The target is an SH3b domain-containing protein from Streptomyces, and the sequence here may cover just one domain. Its binding site is a largely hydrophobic patch of strands and loops that also includes acidic side chains.

Target sequence: MLRTLRRLSALTLIPAALALPLAGTATATSTPPSGIGTGYPLSNYVGTPHPLLDVGTTCTRVTDTRSAKNSEDSGRVITLYLDPRCETPVAIIPPGDGWAWIAEVGAMSYTTSAA

Starting binder, a 124-residue nanobody (VHH): QVQLVESGGGLVQAGDSLRVSCAGSGFTMEYYVMGWFRQAPGKEREFVASIVLDDYINYADSVRGRFTISRDNAESMMYLQMNSLKPEDTAVYYCAAYRLNSVYYDDIDSYDYWGQGTQVTVSS

This is the structural model for those sequences.
């Protein structure tokens, strides 16, 4: 009974339906670049994440960072600065920790150091 | 819980040097902004010096060049070396701290934790 009706509907027209929508699926995301932590463009870890690398004492620019996390096993402390030249510290994030709100304007540079 | 205890205050003469100390417990001092404030009789408590990341140091103009802030994070100790003391430096000196979350290192309202103070008296 029910099978007959289903087959008739399915048969009619749409072999090419077009599983097209499926095609985009495999945004089986490539593994993101390795980082010791993650920066976020909005407070509370919201928005498109980006990696924070183990840059050491080299003052490194960052954008879109209003919250951040440091991986538990990083072995590094992440220090965030309000300016682009690592002159005004605004957050210190040890391994396994995070900072849900980094100043109204966000961080502009960072360094890493031994935990 | 965070605790701060000052020591090393006393009576000295103008031109002398004195070091006050702050012992911290219950926190990892390295992750904090540490500061010294002072309060003279009849006056409001005022900023003296702050230190963050050991090399980001600020001084009030009245003490710059005479006072040196430092800390030993491994021992959870902060110091204020006070040289060329003047009678105007007479005050109760307070140790203070906050977890680094703002850049207003000299703003009394940034600081969450306070010691009991140590009296420094500079006679003429």
């Amino acid at each position: 009974m029910l099978r007959t009706l289903r087959r008739l509907s399915a048969l009619t027209l749409i072999p090419a339906a077009l599983a097209l929508p499926l095609a985009g699926t495999a945004t089986a995301t490539s593994t993101p670049p390795s980082g010791i932590g993650t920066g976020y463009p909005l407070s509370n870890y919201v928005g498109t994440p980006h990696p924070l690398l183990d840059v050491g004492t080299t003052c490194t620019r960052v954008t879109d960072t209003r919250s951040a996390k440091n991986s538990e096993d990083s072995g590094r402390v992440i220090t965030l600065y309000l300016d682009p030249r690592c002159e005004t510290p605004v957050a210190i994030i040890p391994p396994g920790d995070g900072w849900a709100w980094i100043a109204e304007v966000g961080a502009m540079s960072y360094t890493t150091s031994a935990a | 819980q965070v605790q701060l205890v000052e020591s090393g205050g006393g009576l000295v003469q103008a031109g002398d040097s004195l070091r006050v100390s702050c012992a911290g417990s219950g926190f990892t001092m390295e992750y904090y902004v540490m500061g010294w404030f002072r309060q003279a009789p009849g006056k409001e408590r005022e900023f003296v010096a702050s230190i963050v990341l050991d090399d980001y140091i600020n001084y009030a103009d009245s003490v710059r060049g005479r006072f040196t802030i430092s800390r030993d994070n491994a021992e959870s100790m902060m110091y204020l070396q006070m040289n060329s003391l003047k009678p105007e430096d007479t005050a109760v000196y307070y140790c203070a701290a906050y977890r680094l979350n703002s850049v207003y290192y000299d703003d009394i309202d940034s600081y969450d934790y306070w010691g009991q103070g140590t009296q420094v008296t500079v006679s003429s």

Every structure and binding outcome here is computed, and none is measured. Numbering runs sequentially along each chain, without an antibody scheme. Each variant is made from, and compared with, the parent sequence, meaning the best design so far.

## Variant 1: N101H, S102T, Y105G

Problem: How does the variant with the CDR3 mutations N101H, S102T and Y105G bind compared with the parent sequence?

Solution: It is predicted to bind far more weakly and is dropped. In the parent, binder N101 rests against target W99, S102 grazes target P89 and V90, and Y105 hydrogen-bonds to the target backbone at P89. The variant yields no reliable complex, and this result cannot separate the three mutations.

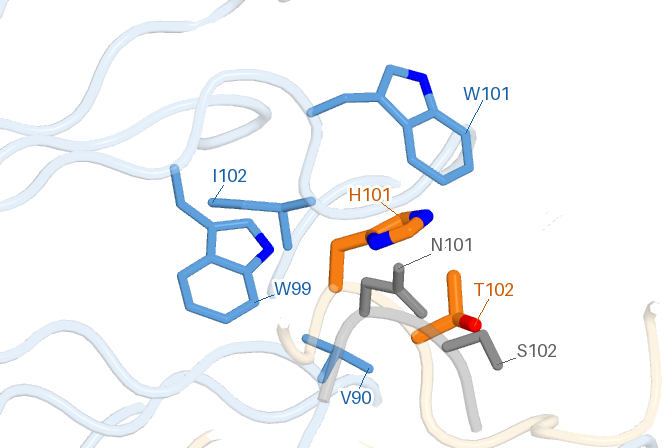
N101H and S102T are shown with old side chains in gray, new ones in orange, and target V90, W99, W101 and I102 in blue. Dashes in these pictures mark polar contacts in a single prediction; a bond that most other predictions lack is treated as absent in the text.

## Variant 2: Y105I

Problem: Is binding enhanced by Y105I alone?

Solution: No, predicted binding is greatly diminished, and the parent stays. Isoleucine's side chain cannot make tyrosine's hydrogen bond to the backbone of target P89, which may explain why no convincing complex emerges.

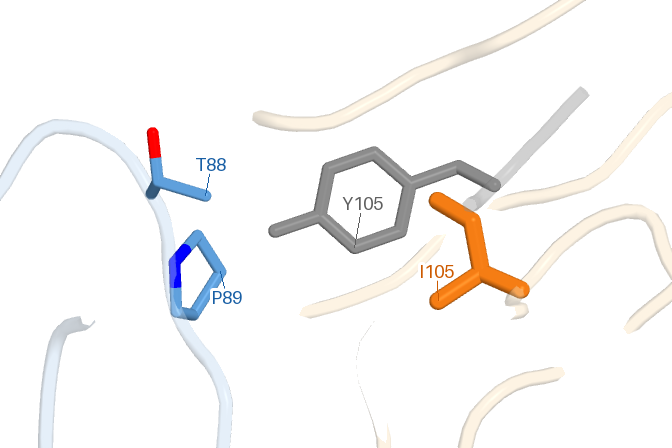
Y105I is shown beside target T88 and P89.

## Variant 3: Y105N

Problem: After Y105N, does the binder hold the target more or less avidly?

Solution: Much less avidly, by prediction, so tyrosine remains. The binder cannot be placed with confidence. Asparagine can donate a hydrogen bond, but it lacks the ring and is probably too short to reach target P89 as tyrosine does.

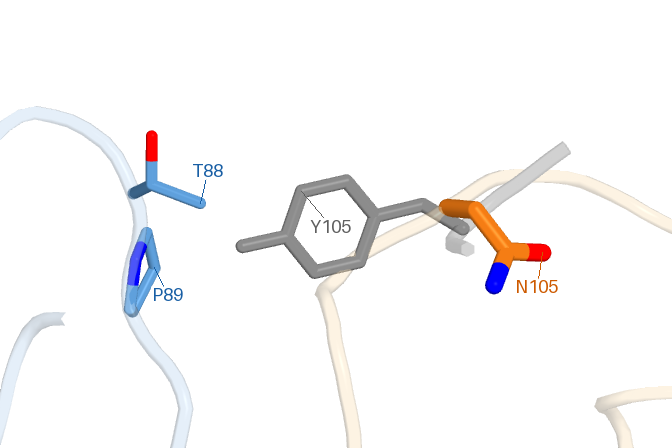
Y105N appears with target T88 and P89.

## Variant 4: V103P

Problem: Say V103P is introduced into CDR3. Gain, loss, or no real change in binding?

Solution: A predicted gain, and this variant becomes the parent sequence. Valine lies against target L82, T88 and V90, whereas proline's clear contact is with L82. Binder Y105 now packs against target P89, while binder N101 loses its packing on target W99. Proline restricts the backbone and may hold the loop in a favorable shape, since the contacts alone do not explain the gain.

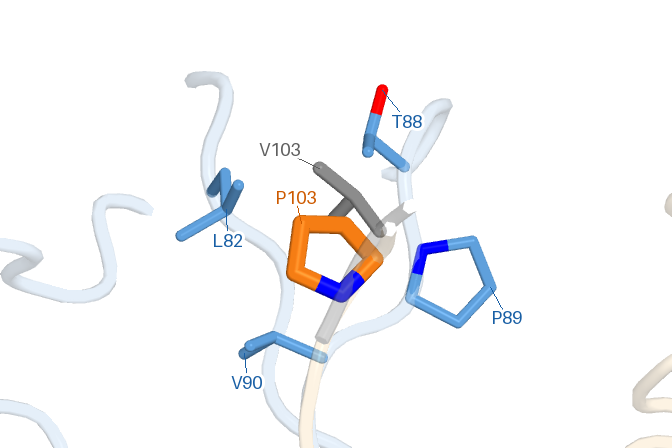
V103P is shown among target L82, T88, P89 and V90.

## Variant 5: Y31F, Y56M, S102L

Problem: How does binding with Y31F, Y56M and S102L, one mutation in each CDR, compare with the parent's?

Solution: It is expected to be far weaker, and none of the three is kept. In the parent, binder Y31 lies on target I92 and P94. Binder Y56 meets target Y81, E87 and P89 and hydrogen-bonds to the C86 backbone, while binder S102 shares a backbone hydrogen bond with target V90. Lost hydroxyls, a lost ring or added bulk could each contribute, but there is no dependable structure to tell them apart.

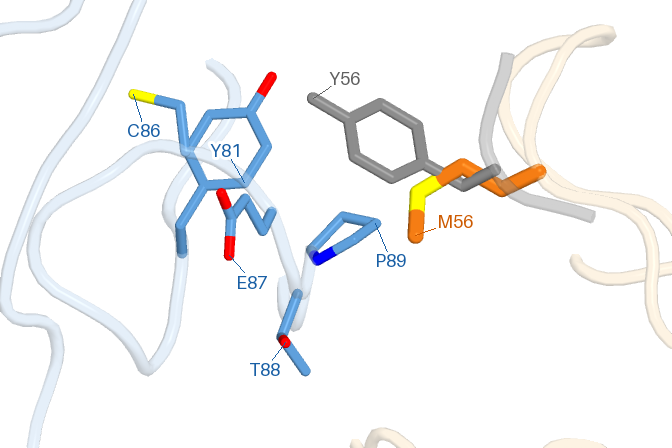
Y56M is shown with target Y81, C86, E87, T88 and P89.

## Variant 6: M29F, E30W, R99K

Problem: Do M29F and E30W in CDR1, together with R99K in CDR3, enhance binding?

Solution: Yes, modelled binding is enhanced, and all three join the parent sequence. Binder position 29 has no stable target contact either way. Where E30 only brushes target I92, W30 packs against target V77 and I92, a nonpolar surface that plausibly suits an indole better than a carboxylate. K99 keeps arginine's salt bridge to target D97, gives up its hydrogen bond to the I92 backbone and packs against target P94. Binder V52 also settles on target P89, and binder L100 gains a backbone hydrogen bond with target I92. No single mutation can be given the credit.

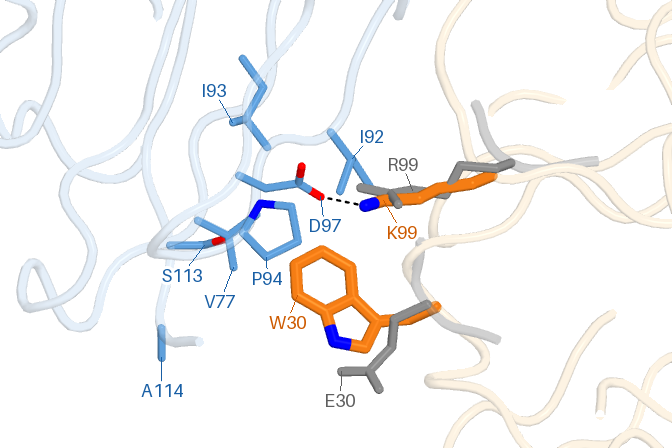
R99K and E30W appear near target V77, I92, P94 and D97.

## Variant 7: L100F

Problem: With L100F in CDR3, is the target bound more or less avidly?

Solution: Less avidly, the prediction suggests, so leucine stays. Phenylalanine keeps leucine's contacts along target P89 to I92, including the backbone hydrogen bond. Binder Y56 trades target E87 for T88, and binder Y104 gains target W101, but binder Y56 and Y105 both lose their hydrogen bonds to the target backbone. The larger ring seems to fit at its neighbors' expense.

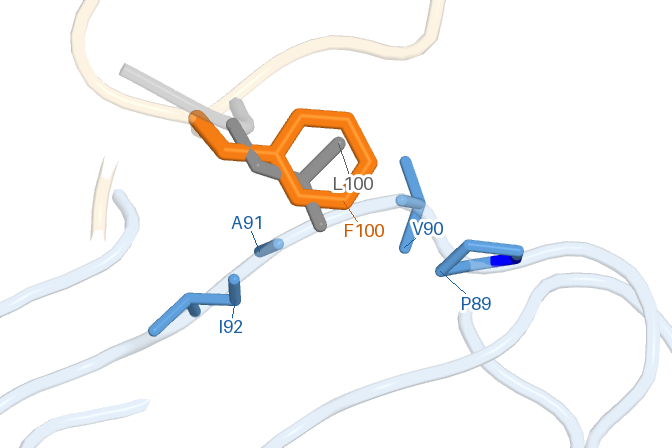
L100F is shown along target P89, V90, A91 and I92.

## Variant 8: L100E

Problem: Suppose the binder carries L100E. Gain, loss, or no real change?

Solution: A large predicted loss, and the mutation is discarded. No trustworthy complex is found. Glutamate would bring a charge to the nonpolar stretch from target P89 to I92, probably shedding water without a partner to compensate.

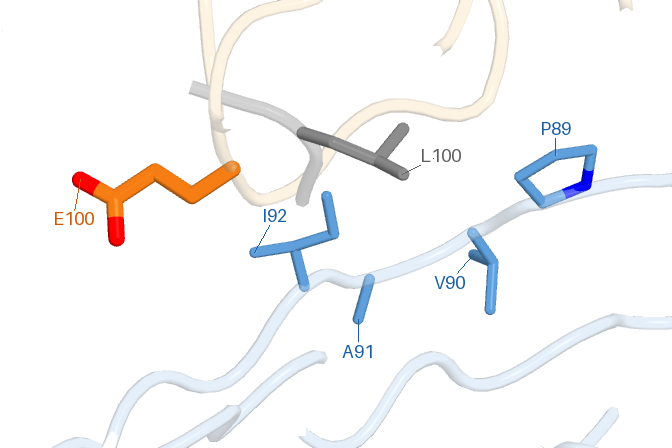
The L100E variant is laid onto the earlier design's pose beside target P89, V90, A91 and I92.

## Variant 9: Y31D

Problem: How does the CDR1 variant Y31D bind relative to the parent sequence?

Solution: Its computed binding is far weaker, so Y31 is retained. Tyrosine spans target V77, I92 and P94, and the variant has no reliable placement. Short, charged aspartate is likely a poor cover for these hydrophobic side chains.

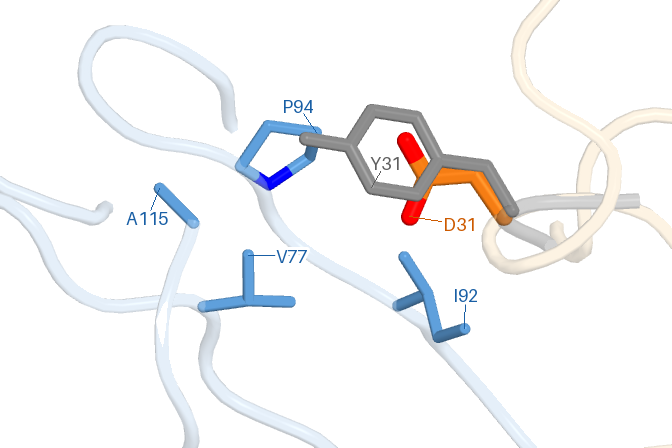
The Y31D variant is overlaid on the earlier design's pose near target V77, I92, P94 and A115.

## Variant 10: L100V

Problem: Is binding enhanced by L100V?

Solution: No, it is predicted to fall sharply, and the parent is unchanged. Valine keeps target A91, I92 and the backbone hydrogen bond, but no longer reaches target P89 or V90. Hydrophobicity alone appears insufficient without leucine's length and shape.

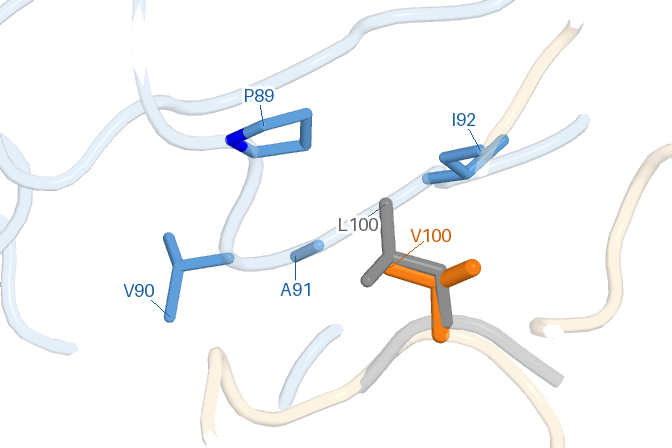
L100V appears with target P89, V90, A91 and I92.

## Variant 11: Y105V

Problem: After Y105V, does the nanobody bind more or less avidly?

Solution: Far less avidly in the prediction, so the variant is set aside. Tyrosine both packs against target P89 and hydrogen-bonds to its backbone, while valine makes no lasting contact. Binder W30 and Y31 also lose target I92, and binder Y56 gains target T88 but loses its bond to C86. Y105 may therefore help seat the whole binding face.

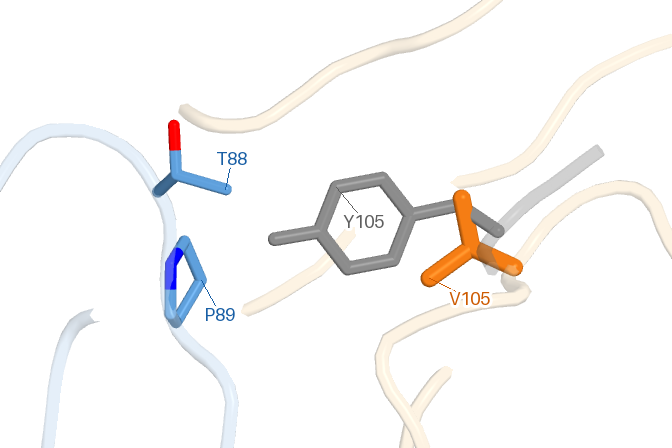
Y105V is shown near target T88 and P89.

## Variant 12: V52I

Problem: Say V52I goes into CDR2. Does binding gain, lose, or stay much the same?

Solution: It suffers a large computed loss, and valine stays. Both side chains touch target P89. Binder W30 and L53 gain target A115 and T79 respectively, but binder W30 and Y31 leave target I92, and binder Y105 loses its hydrogen bond. One extra carbon may be enough to nudge a snug interface out of alignment.

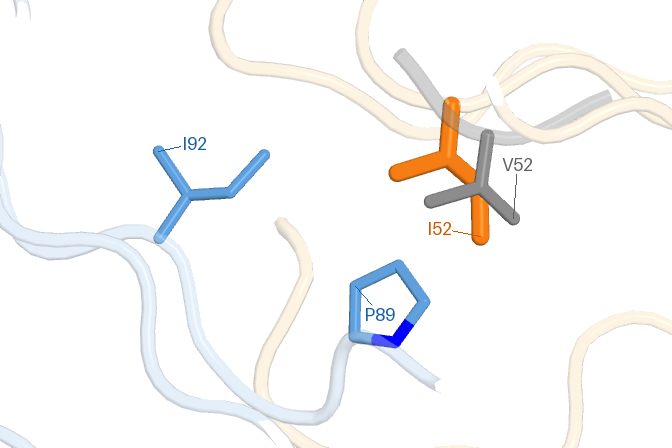
V52I is shown with target P89 and I92.

## Variant 13: Y104V

Problem: How does the CDR3 variant Y104V bind compared with its parent?

Solution: It is predicted to bind more weakly and is not kept. Tyrosine only skims target W101, and valine has no consistent contact. Farther away, binder W30 and Y31 lose target I92, and binder K99 loses target P94. The ring may support the interface indirectly, through the shape of the loop.

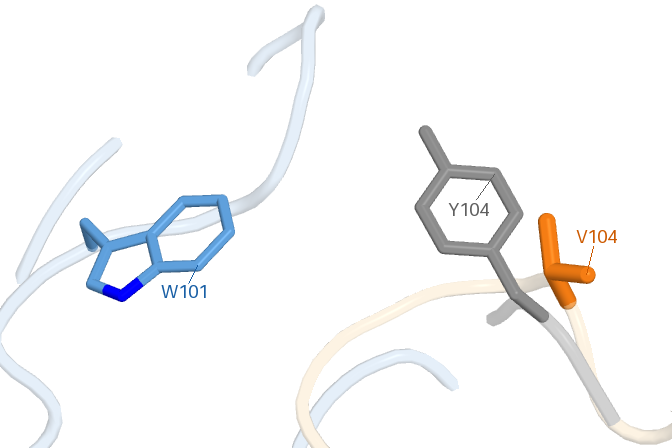
Y104V appears beside target W101.

## Variant 14: Y105R

Problem: Does Y105R enhance binding?

Solution: No, modelled binding is greatly diminished, and the parent stands. Arginine merely grazes target P89, replacing neither tyrosine's packing nor its hydrogen bond. The binder shifts, so that its W30 gains target A115, its W30 and Y31 lose target I92, and its V52 loses target P89. A long, flexible hydrogen-bond donor apparently cannot stand in for a hydroxyl on a rigid ring.

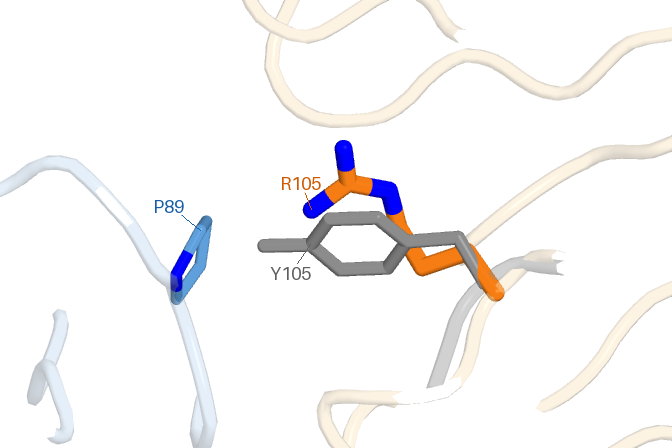
Y105R is shown near target P89, with the old binder laid onto the new pose.

## Variant 15: L100R

Problem: Following L100R, is binding more or less avid?

Solution: Much less avid, as computed, so leucine is kept. The binder finds no dependable position on the target. Arginine is larger than leucine and charged, and both properties probably suit the nonpolar stretch from target P89 to I92 poorly.

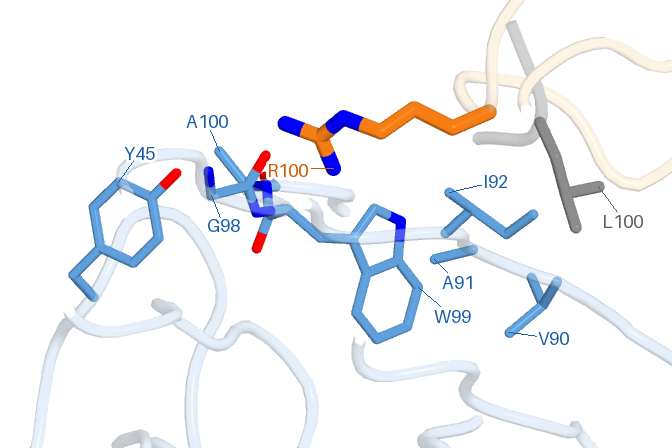
The L100R variant is placed on the earlier design's pose among target Y45, V90, A91, I92 and W99.

## Variant 16: Y31V, Y56W, L100V

Problem: Suppose Y31V, Y56W and L100V are combined. Gain, loss, or no real change?

Solution: A large predicted loss, and all three are dropped. No credible complex emerges. The mutations alter binder residues that cover target V77 and P94 (Y31), target Y81 and E87 (Y56), and target P89 to I92 (L100). L100V is already very costly alone, so this variant says little about the other two.

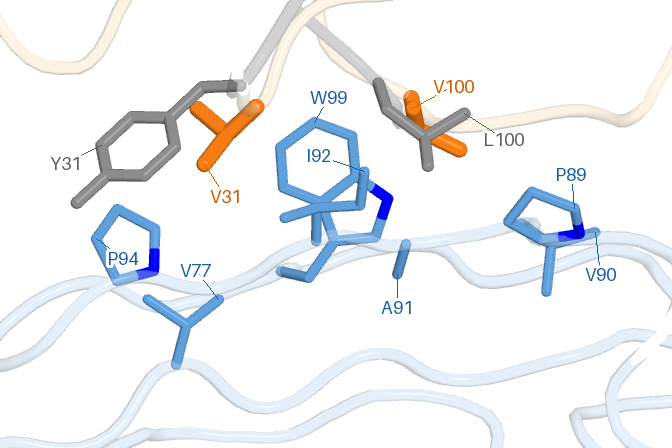
L100V and Y31V are shown with target V77, P89 to I92, P94 and W99.

## Variant 17: Y56W

Problem: How does the variant with only Y56W bind compared with the parent sequence?

Solution: It is expected to bind far more weakly, so Y56 remains. Tryptophan keeps target P89 and picks up T88, but loses target Y81, E87 and the hydrogen bond to C86. Binder W30 slips off target I92, binder L100 loses its backbone bond there, and binder P103 loses a contact it makes with target V90 in the parent. The bulkier ring, lacking a hydroxyl, seems to sit differently and disturb the other loops.

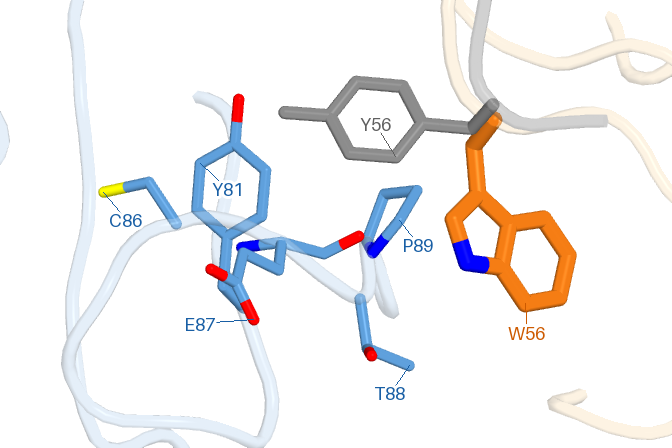
Y56W appears among target Y81, C86, E87, T88 and P89.

## Variant 18: S110T

Problem: Is binding enhanced by S110T in CDR3?

Solution: Yes, predicted binding is enhanced, and the mutation is carried forward. Neither serine nor threonine steadily touches the target, so contacts do not explain the result. An effect on the shape of CDR3 is one possibility.

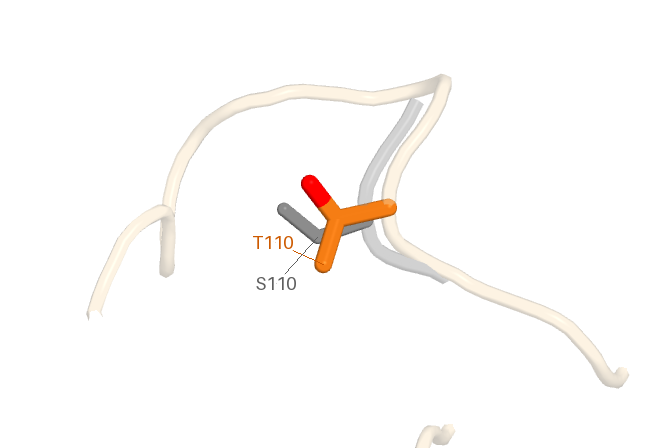
S110T is shown with no target residue close enough to be drawn.

## What the target favors

The best design carries M29F, E30W, R99K, V103P and S110T. It is predicted to bind far better than the starting nanobody, through a confidently modelled interface.

Final sequence: QVQLVESGGGLVQAGDSLRVSCAGSGFTFWYYVMGWFRQAPGKEREFVASIVLDDYINYADSVRGRFTISRDNAESMMYLQMNSLKPEDTAVYYCAAYKLNSPYYDDIDTYDYWGQGTQVTVSS

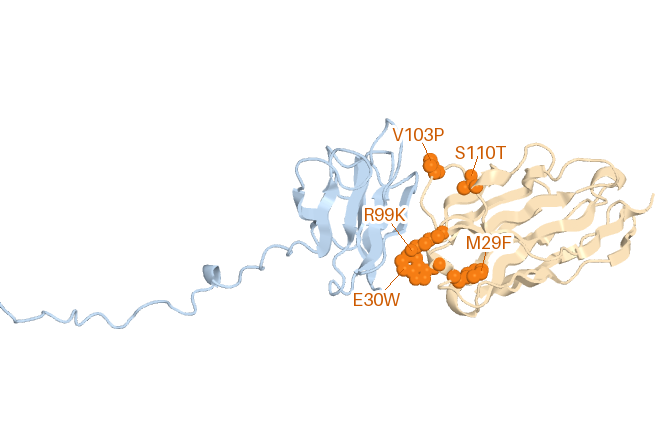
The whole final complex shows the target in pale blue, the binder in pale orange, and side chains that differ from the start as orange spheres.

The predictions favor a binder that covers target P89 to I92 with closely fitting hydrophobic side chains and pairs with its backbone. Binder L100 is central, outperforming the smaller, larger and charged replacements tried. Its backbone bonds to target I92, while those of binder N101 and S102 bond to target V90. Binder V52 and L53 add packing on target P89, and binder P103 meets target L82, V90 and W101.

Around this core, the predictions favor aromatic binder residues: Y31 over target V77, I92 and P94, Y56 against target E87 and P89, Y104 beside target W101, and Y105 hydrogen-bonding to the backbone of target P89. Binder W30 extends the hydrophobic cover and binder K99 pairs with target D97, though their benefit is seen only together with M29F.

The changes to avoid, by these predictions, are a charge at binder position 100, aspartate at 31, extra bulk at 52, 56 or 100, valine at 100 or 104, and loss of the tyrosine at 105.